The target is a sensor histidine kinase from Actinomycetes, possibly just one domain of it.

Target sequence: MSVEASAYFVVAEALTIAVKHSGATSAAVSVTMDMENRRLRLTVSDDGCGGADEDGGSGLAGIRRRIEAYDGKFLLTSPPGGPTTMDVELPCGL

The starting design is a 93-residue minibinder: GKVSFTEKIKNKKDKEDAVKKIEKLLDKALKDPKKKPKKIIFNISNPFEKNPDYKPKPPEFKKFGIAEFFKAIQRAFADAKTKGTISISIEFN

In silico complex, binder last:
Amino acid sequence: MSVEASAYFVVAEALTIAVKHSGATSAAVSVTMDMENRRLRLTVSDDGCGGADEDGGSGLAGIRRRIEAYDGKFLLTSPPGGPTTMDVELPCGL
Amino acid sequence: GKVSFTEKIKNKKDKEDAVKKIEKLLDKALKDPKKKPKKIIFNISNPFEKNPDYKPKPPEFKKFGIAEFFKAIQRAFADAKTKGTISISIEFN
Repeated sequence: MSVEASAYFVVAEALTIAVKHSGATSAAVSVTMDMENRRLRLTVSDDGCGGADEDGGSGLAGIRRRIEAYDGKFLLTSPPGGPTTMDVELPCGL
Repeated sequence: GKVSFTEKIKNKKDKEDAVKKIEKLLDKALKDPKKKPKKIIFNISNPFEKNPDYKPKPPEFKKFGIAEFFKAIQRAFADAKTKGTISISIEFN
């Protein structure tokens, strides 16, 4: 499975959480692909109620494991009251 | 180069027409063999309504390149709404 396919699954899972569970009314995705440095940076955010937790039995822990299998980085910021932001960095071009 | 697209969606047909327009723009911007961008910046944002049955359709991974990646993201966002504004931008080199 390519890095692009893995990045897509991150977006799909984040949107699923936002649309189904977060009370969010909107979401945004920003992707930067840097071909010279072979790096993909992805940010997914929503305006929901926050409080997302990797240890809550959601798909978020699975997302971290997938990203780390590619030697990537994953940061979740989801304070109570929101917003929720997911920052992902992956090597690409391989 | 920079391409942006914003359109109001009133119904399912408007949505599908907008999705097809966006897909053509992405193909034109990203599948040009004469262009080899050093950096691509892609942004999309949409309002949506809560939908407990939302499940983005998985893309076909048989030919999954850079353009297909962005098209898959755009389709997932479009599937989260029935009306409202679709806004997308892509910037490259």

All structures and outcomes here are computed, so every statement about binding is a prediction from a modelled interface.

The binder's second strand, K38 to N46, pairs with the target strand from A27 to M35 through backbone hydrogen bonds. A long binder loop carrying F48, Y54, P56, P59 and F64 then runs along the target helix from V19 back to E4. The binder's second helix sets F69, F70, I73 and F77 against the surface formed by that helix and strand. This design is the current lead at the outset.

## Mutant 1: N46Y and P52W

Given N46Y and P52W, the binder will likely bind much as the current lead does. Binder position 46 hydrogen-bonds to target A27 through its backbone, which tyrosine does just as asparagine did. In the loop, P52 only grazed target K20, whereas tryptophan rests against target V19. The added contact brings no clear benefit, and neither change is kept.

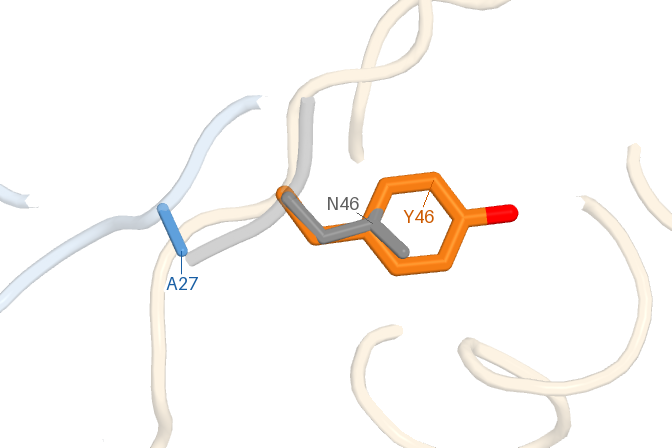
N46Y beside target A27, with the old side chain in gray, the new one in orange and target residues in blue. Each close-up shows one of several predicted models, with close polar atoms joined by dashes; a bond that most other predictions lack is treated as absent in the text.

## Mutant 2: Y54S and K57E

With Y54S and K57E, predicted binding drops sharply. Binder Y54 covered L15, T16 and V19 on the target helix, and serine makes no lasting contact there. Binder position 57 also loses its backbone hydrogen bond to target Y8. Uncovering a largely nonpolar patch is a plausible cause, though either change could contribute. The lead stands.

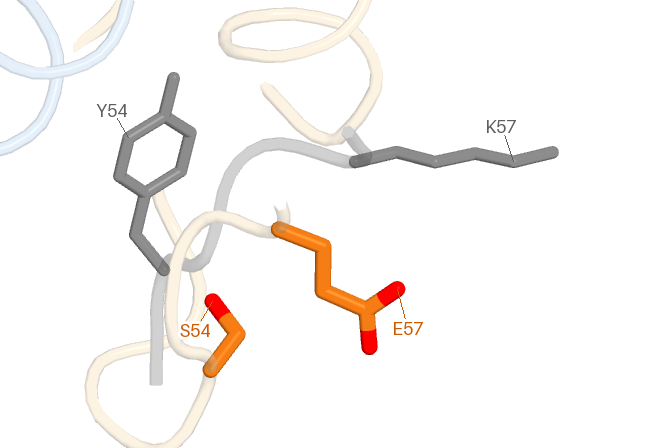
Y54S and K57E, with the old binder laid onto the new pose and no target residue near enough to draw.

## Mutant 3: F42L and I66S

F42L with I66S is probably indistinguishable from the current lead in predicted binding. Leucine on the binder strand keeps the backbone hydrogen bond to target V31 but gives up the ring's contact with it. Serine on the binder helix still reaches target M33. Both positions appear to tolerate these smaller side chains, but the pair is not adopted.

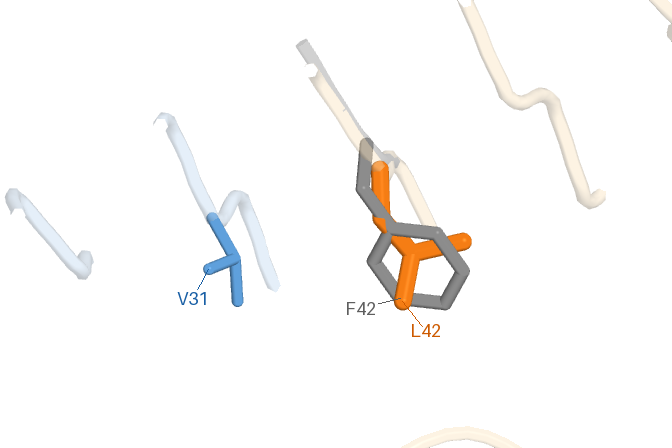
F42L beside target V31.

## Mutant 4: P52K and I66S

If the binder receives P52K and I66S, its binding is expected to stay about the same. Lysine at binder position 52 only brushes target K20, as proline did. This time S66 has just a glancing contact with target M33 and M35. Since both mutants carrying I66S are neutral, the isoleucine probably contributes little. The lead is unchanged.

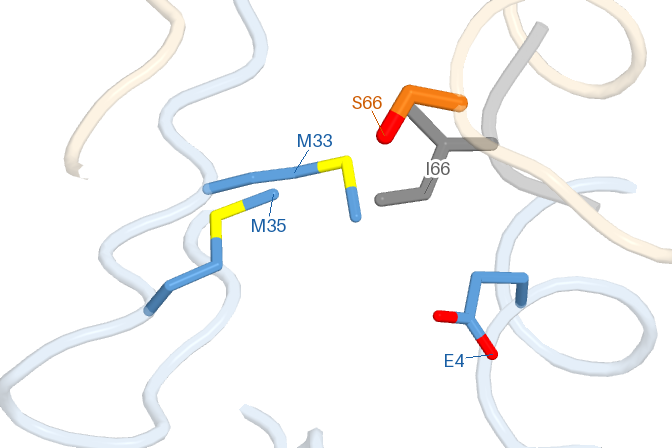
I66S near target E4, M33 and M35.

## Mutant 5: K38D and F64R

Make K38D and F64R, and predicted binding falls steeply. Binder K38 had a backbone hydrogen bond to target M35 and a salt bridge to target E36, while binder F64 lay against target E4, A5 and Y8. The mutant has no reliable modelled pose, so its contacts cannot be read. Aspartate might repel E36, and arginine might suit the ring's site poorly, but both ideas are conjecture. Neither change is kept.

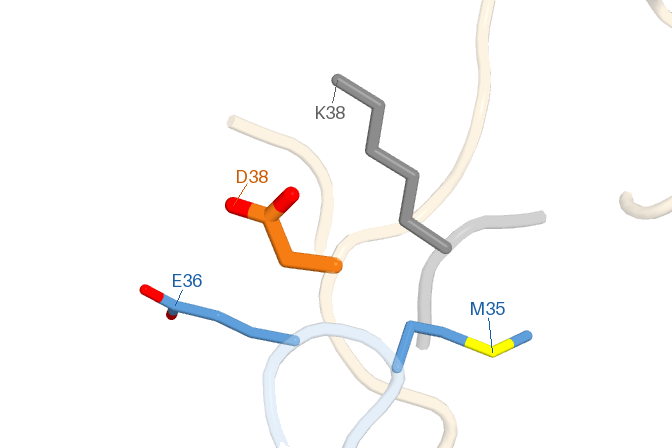
K38D with target M35 and E36.

## Mutant 6: N46K and K50P

N46K with K50P is predicted to be looser than the current lead. Binder K46 keeps the backbone bond to target A27 and adds contact with target S26, and binder P50 settles against target V19. However, binder N51 loses its backbone bond to V19, and binder F48 leaves target A24. Proline may constrain the loop awkwardly, although the lysine cannot be ruled out. The pair is dropped.

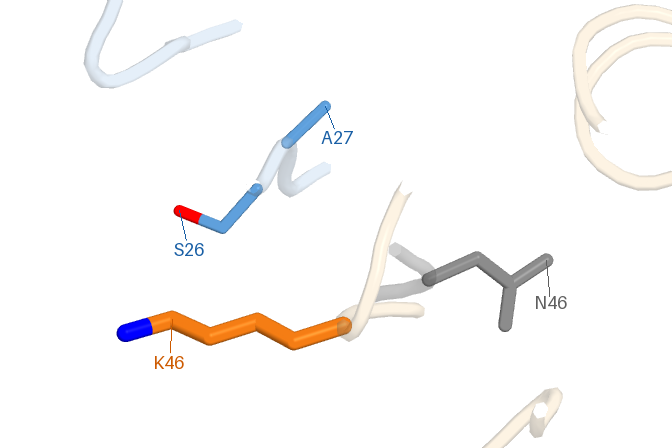
N46K beside target S26 and A27.

## Mutant 7: I40M and A76V

Given I40M and A76V, the binder will likely bind the target less well. Methionine on the binder strand retains the backbone bond to target M33 but loses isoleucine's contact with target M35. On the binder helix, valine presses against target Y8 and L15, which alanine hardly reached. Binder F77 meanwhile loses target A27. The extra bulk may nudge the helix, or position 40 may prefer isoleucine's shape. The lead stays.

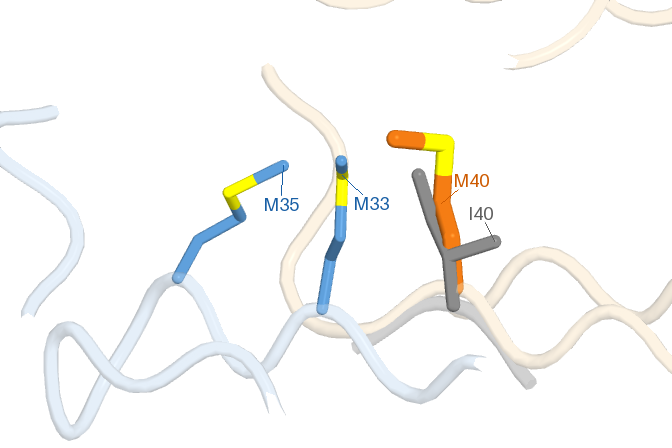
I40M beside target M33 and M35.

## Mutant 8: N43I and F64M

With N43I and F64M, predicted binding stays put. Binder position 43 trades a hydrogen bond to target S30 for nonpolar contact with the same residue. Binder M64 covers target E4, A5 and Y8 as phenylalanine did, and its backbone bonds to target S2. This suggests that another hydrophobic side chain can replace the ring. The salt bridge from binder K38 to target E36 also disappears without evident cost. Neither change is taken forward.

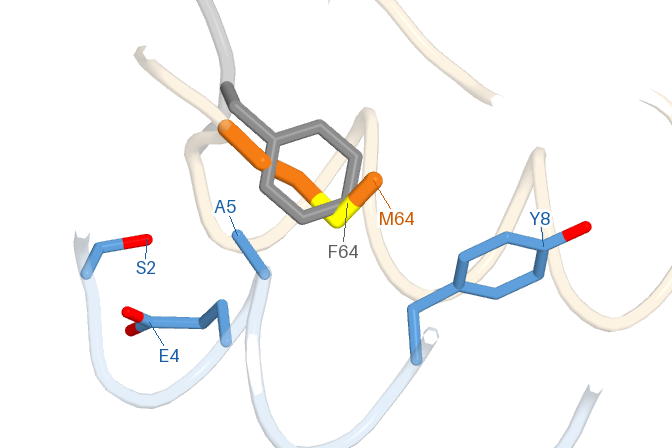
F64M with target S2, E4, A5 and Y8.

## Mutant 9: F42I and P59F

F42I with P59F is probably far looser than the current lead, going by the prediction. Binder I42 keeps only the backbone bond to target V31, and binder F59 lies against target Y8 as proline did. Elsewhere, binder F70 loses target M33. Leucine at 42 also lacked side-chain contact with V31 and was tolerated, so that loss does not explain the drop. Isoleucine's branching near the backbone, or the loss of proline's rigidity, might. Both changes are discarded.

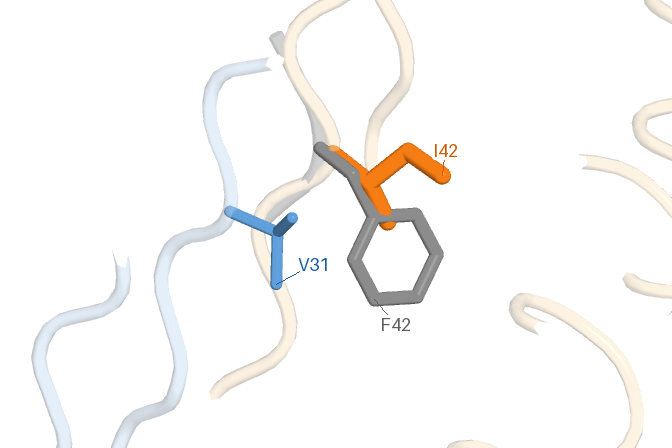
F42I beside target V31.

## Mutant 10: K39S and F42V

If the binder is given K39S and F42V, it is expected to bind much more weakly. Binder K39 lay along target T32, whereas serine only skims target M33 to M35. Binder V42 again keeps just the backbone bond to target V31. Valine and isoleucine both branch at the first side-chain carbon, unlike leucine, which hints that this shape fits poorly at 42. Each came with another change, so this remains an inference. The lead holds.

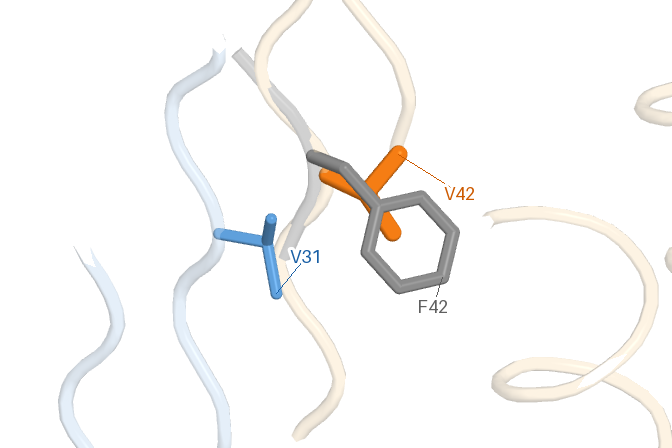
F42V beside target V31.

## Mutant 11: P47T and K57M

Make P47T and K57M, and predicted binding goes up. The direct contacts hardly explain why: binder T47 stays at the fringe of target T25 and S26, and binder M57 keeps the backbone bond to target Y8. Along the binder strand, N43 and I44 gain contact with target S30 and V29, but the neutral first mutant gained those too. Removing proline may relax the end of the strand, though neither change is tested alone. Both are carried forward in the new lead.

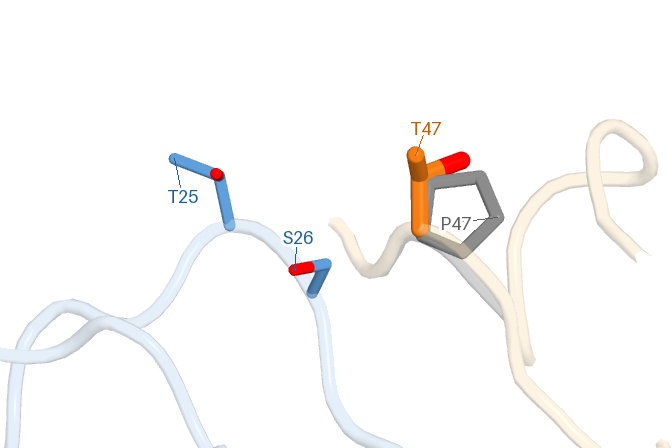
P47T near target T25 and S26.

## Mutant 12: P37I and N46F

P37I with N46F is predicted to be tighter than the current lead. Binder I37, like the proline before it, only grazes target M35, and binder F46 keeps the backbone bond to target A27. Between them, binder I40 shifts its side-chain contact from target M35 to M33. The contacts offer little explanation. Both new residues favor strand conformations and may steady the pairing, but so does tyrosine, which brought no gain at 46 in the first mutant. This mutant becomes the lead, now with four changes.

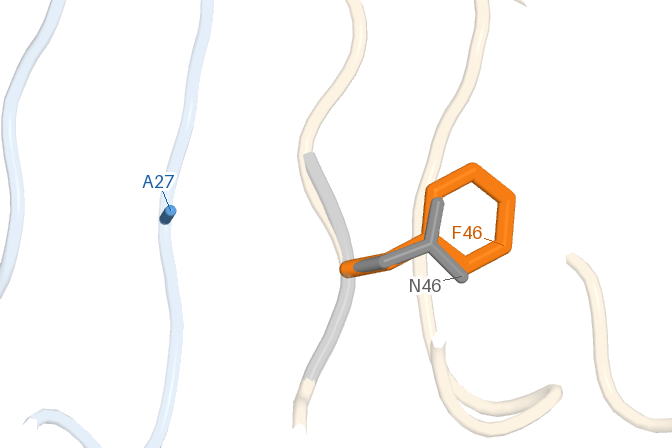
N46F beside target A27.

## Mutant 13: I73A and F77I

Given I73A and F77I, the binder will likely bind far worse than the current lead. Binder I73 reached target V11 and V29, spanning helix and strand, and alanine scarcely meets the target. Binder F77 touched target L15, A27 and V29, of which isoleucine retains only L15. Binder F46 picks up L15 and A27, yet shrinking both helix residues probably leaves this hydrophobic groove underfilled. The pair is not kept.

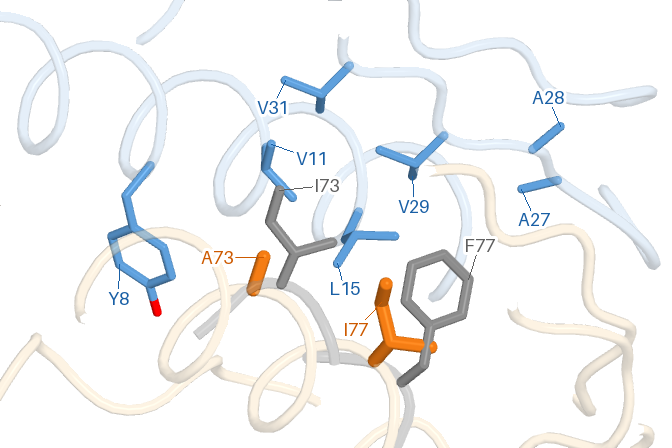
I73A and F77I facing target Y8, V11, L15, A27, A28, V29 and V31.

## Mutant 14: N51P and I73K

With N51P and I73K, predicted binding goes down by a large margin. Binder N51 was only marginally in touch with target V19 and K20, and proline has no stable contact. Binder K73 abandons target V11 and V29, and the pose moves, with binder Y54 losing target V19 and P56 losing target A12. Burying a charge between valines is costly, so this result and the alanine mutant both suggest that 73 needs nonpolar bulk. Proline may add to the loss. The lead remains.

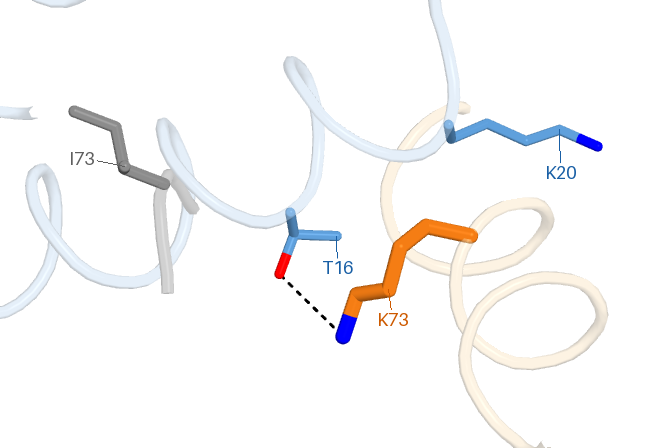
I73K, with the old binder laid onto the new pose and target T16 and K20 drawn.

## Mutant 15: F69Y and F70Y

F69Y with F70Y is expected to be much looser than the current lead. Each change adds only a hydroxyl to the binder helix. Y69 keeps phenylalanine's contacts with target E4, A7, Y8, V31 and M33, but Y70 loses target V31 and only brushes M33. Binder I40 and I44 also lose side-chain contact with the target strand. This mostly nonpolar site probably accommodates hydroxyls poorly, though the cost cannot be assigned to one ring. Neither change is adopted.

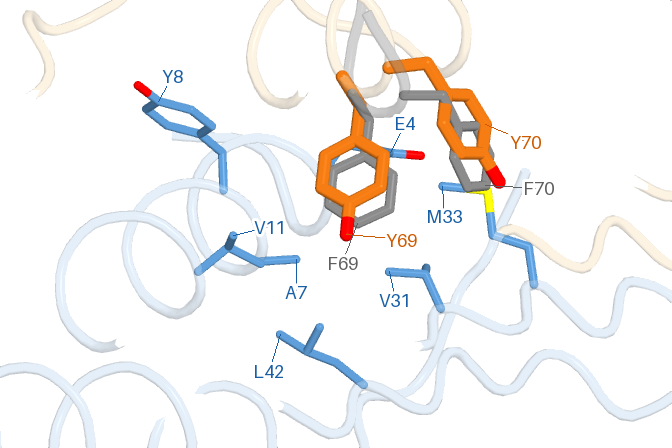
F69Y and F70Y among target E4, A7, Y8, V11, V31, M33 and L42.

## Mutant 16: I40F and P58K

If the binder receives I40F and P58K, it is predicted to bind far more weakly. Binder F40 keeps both the backbone bond and the side-chain contact with target M33, while binder K58 loses proline's faint contact with target Y8. Further away, binder I73 loses target V29 and F77 loses target L15. The ring may displace the binder helix, which would fit a preference for isoleucine's shape at 40, or the loop may need its proline. The pair is dropped.

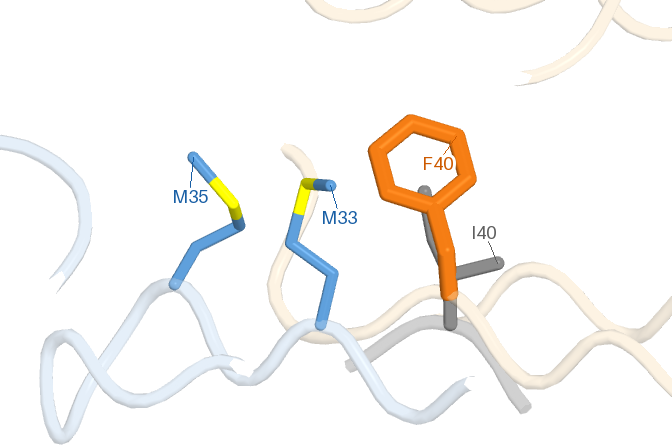
I40F beside target M33 and M35.

## What the target wants

The best design is mutant 12, which carries P37I, N46F, P47T and K57M and is predicted to bind far better than the start, with a confidently modelled interface.

Final sequence: GKVSFTEKIKNKKDKEDAVKKIEKLLDKALKDPKKKIKKIIFNISFTFEKNPDYKPMPPEFKKFGIAEFFKAIQRAFADAKTKGTISISIEFN

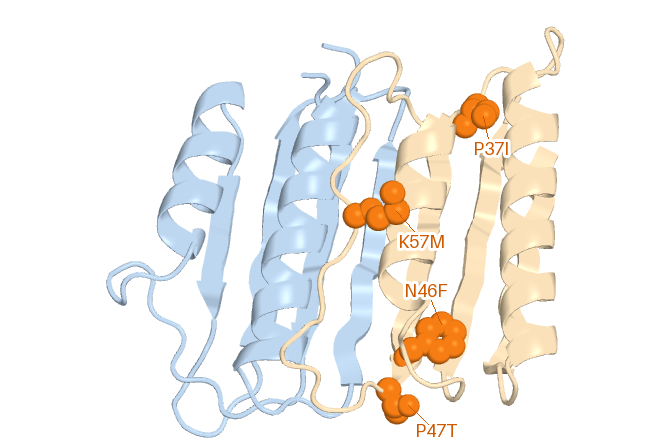
The whole final complex, with the target in pale blue, the binder in pale orange and side chains that differ from the start as orange spheres.

The predictions favor a binder strand paired along target A27 to M35, backed by a helix whose nonpolar side chains fill the groove between the target's strand and helix. On the binder, that means phenylalanine at 69, 70 and 77 and isoleucine at 73. The strand does best with isoleucine at 40 and phenylalanine or leucine at 42. In the loop, the favored designs keep F48 and Y54 over the target helix near V19, and a hydrophobic residue at 64 against target Y8.

Binder positions 43, 52 and 66 look tolerant, and the salt bridge to target E36 appears dispensable. The predicted gains come from pairs of changes that add no direct contacts, each removing a proline at one end of the strand.

The predictions disfavor small, charged or hydroxyl-bearing replacements in the groove, valine or isoleucine at binder position 42, and trimming Y54. Mutants that add or remove a proline at binder positions 50, 51, 58 or 59 also fare poorly. Because all changes come in pairs, these single-position preferences remain inferences.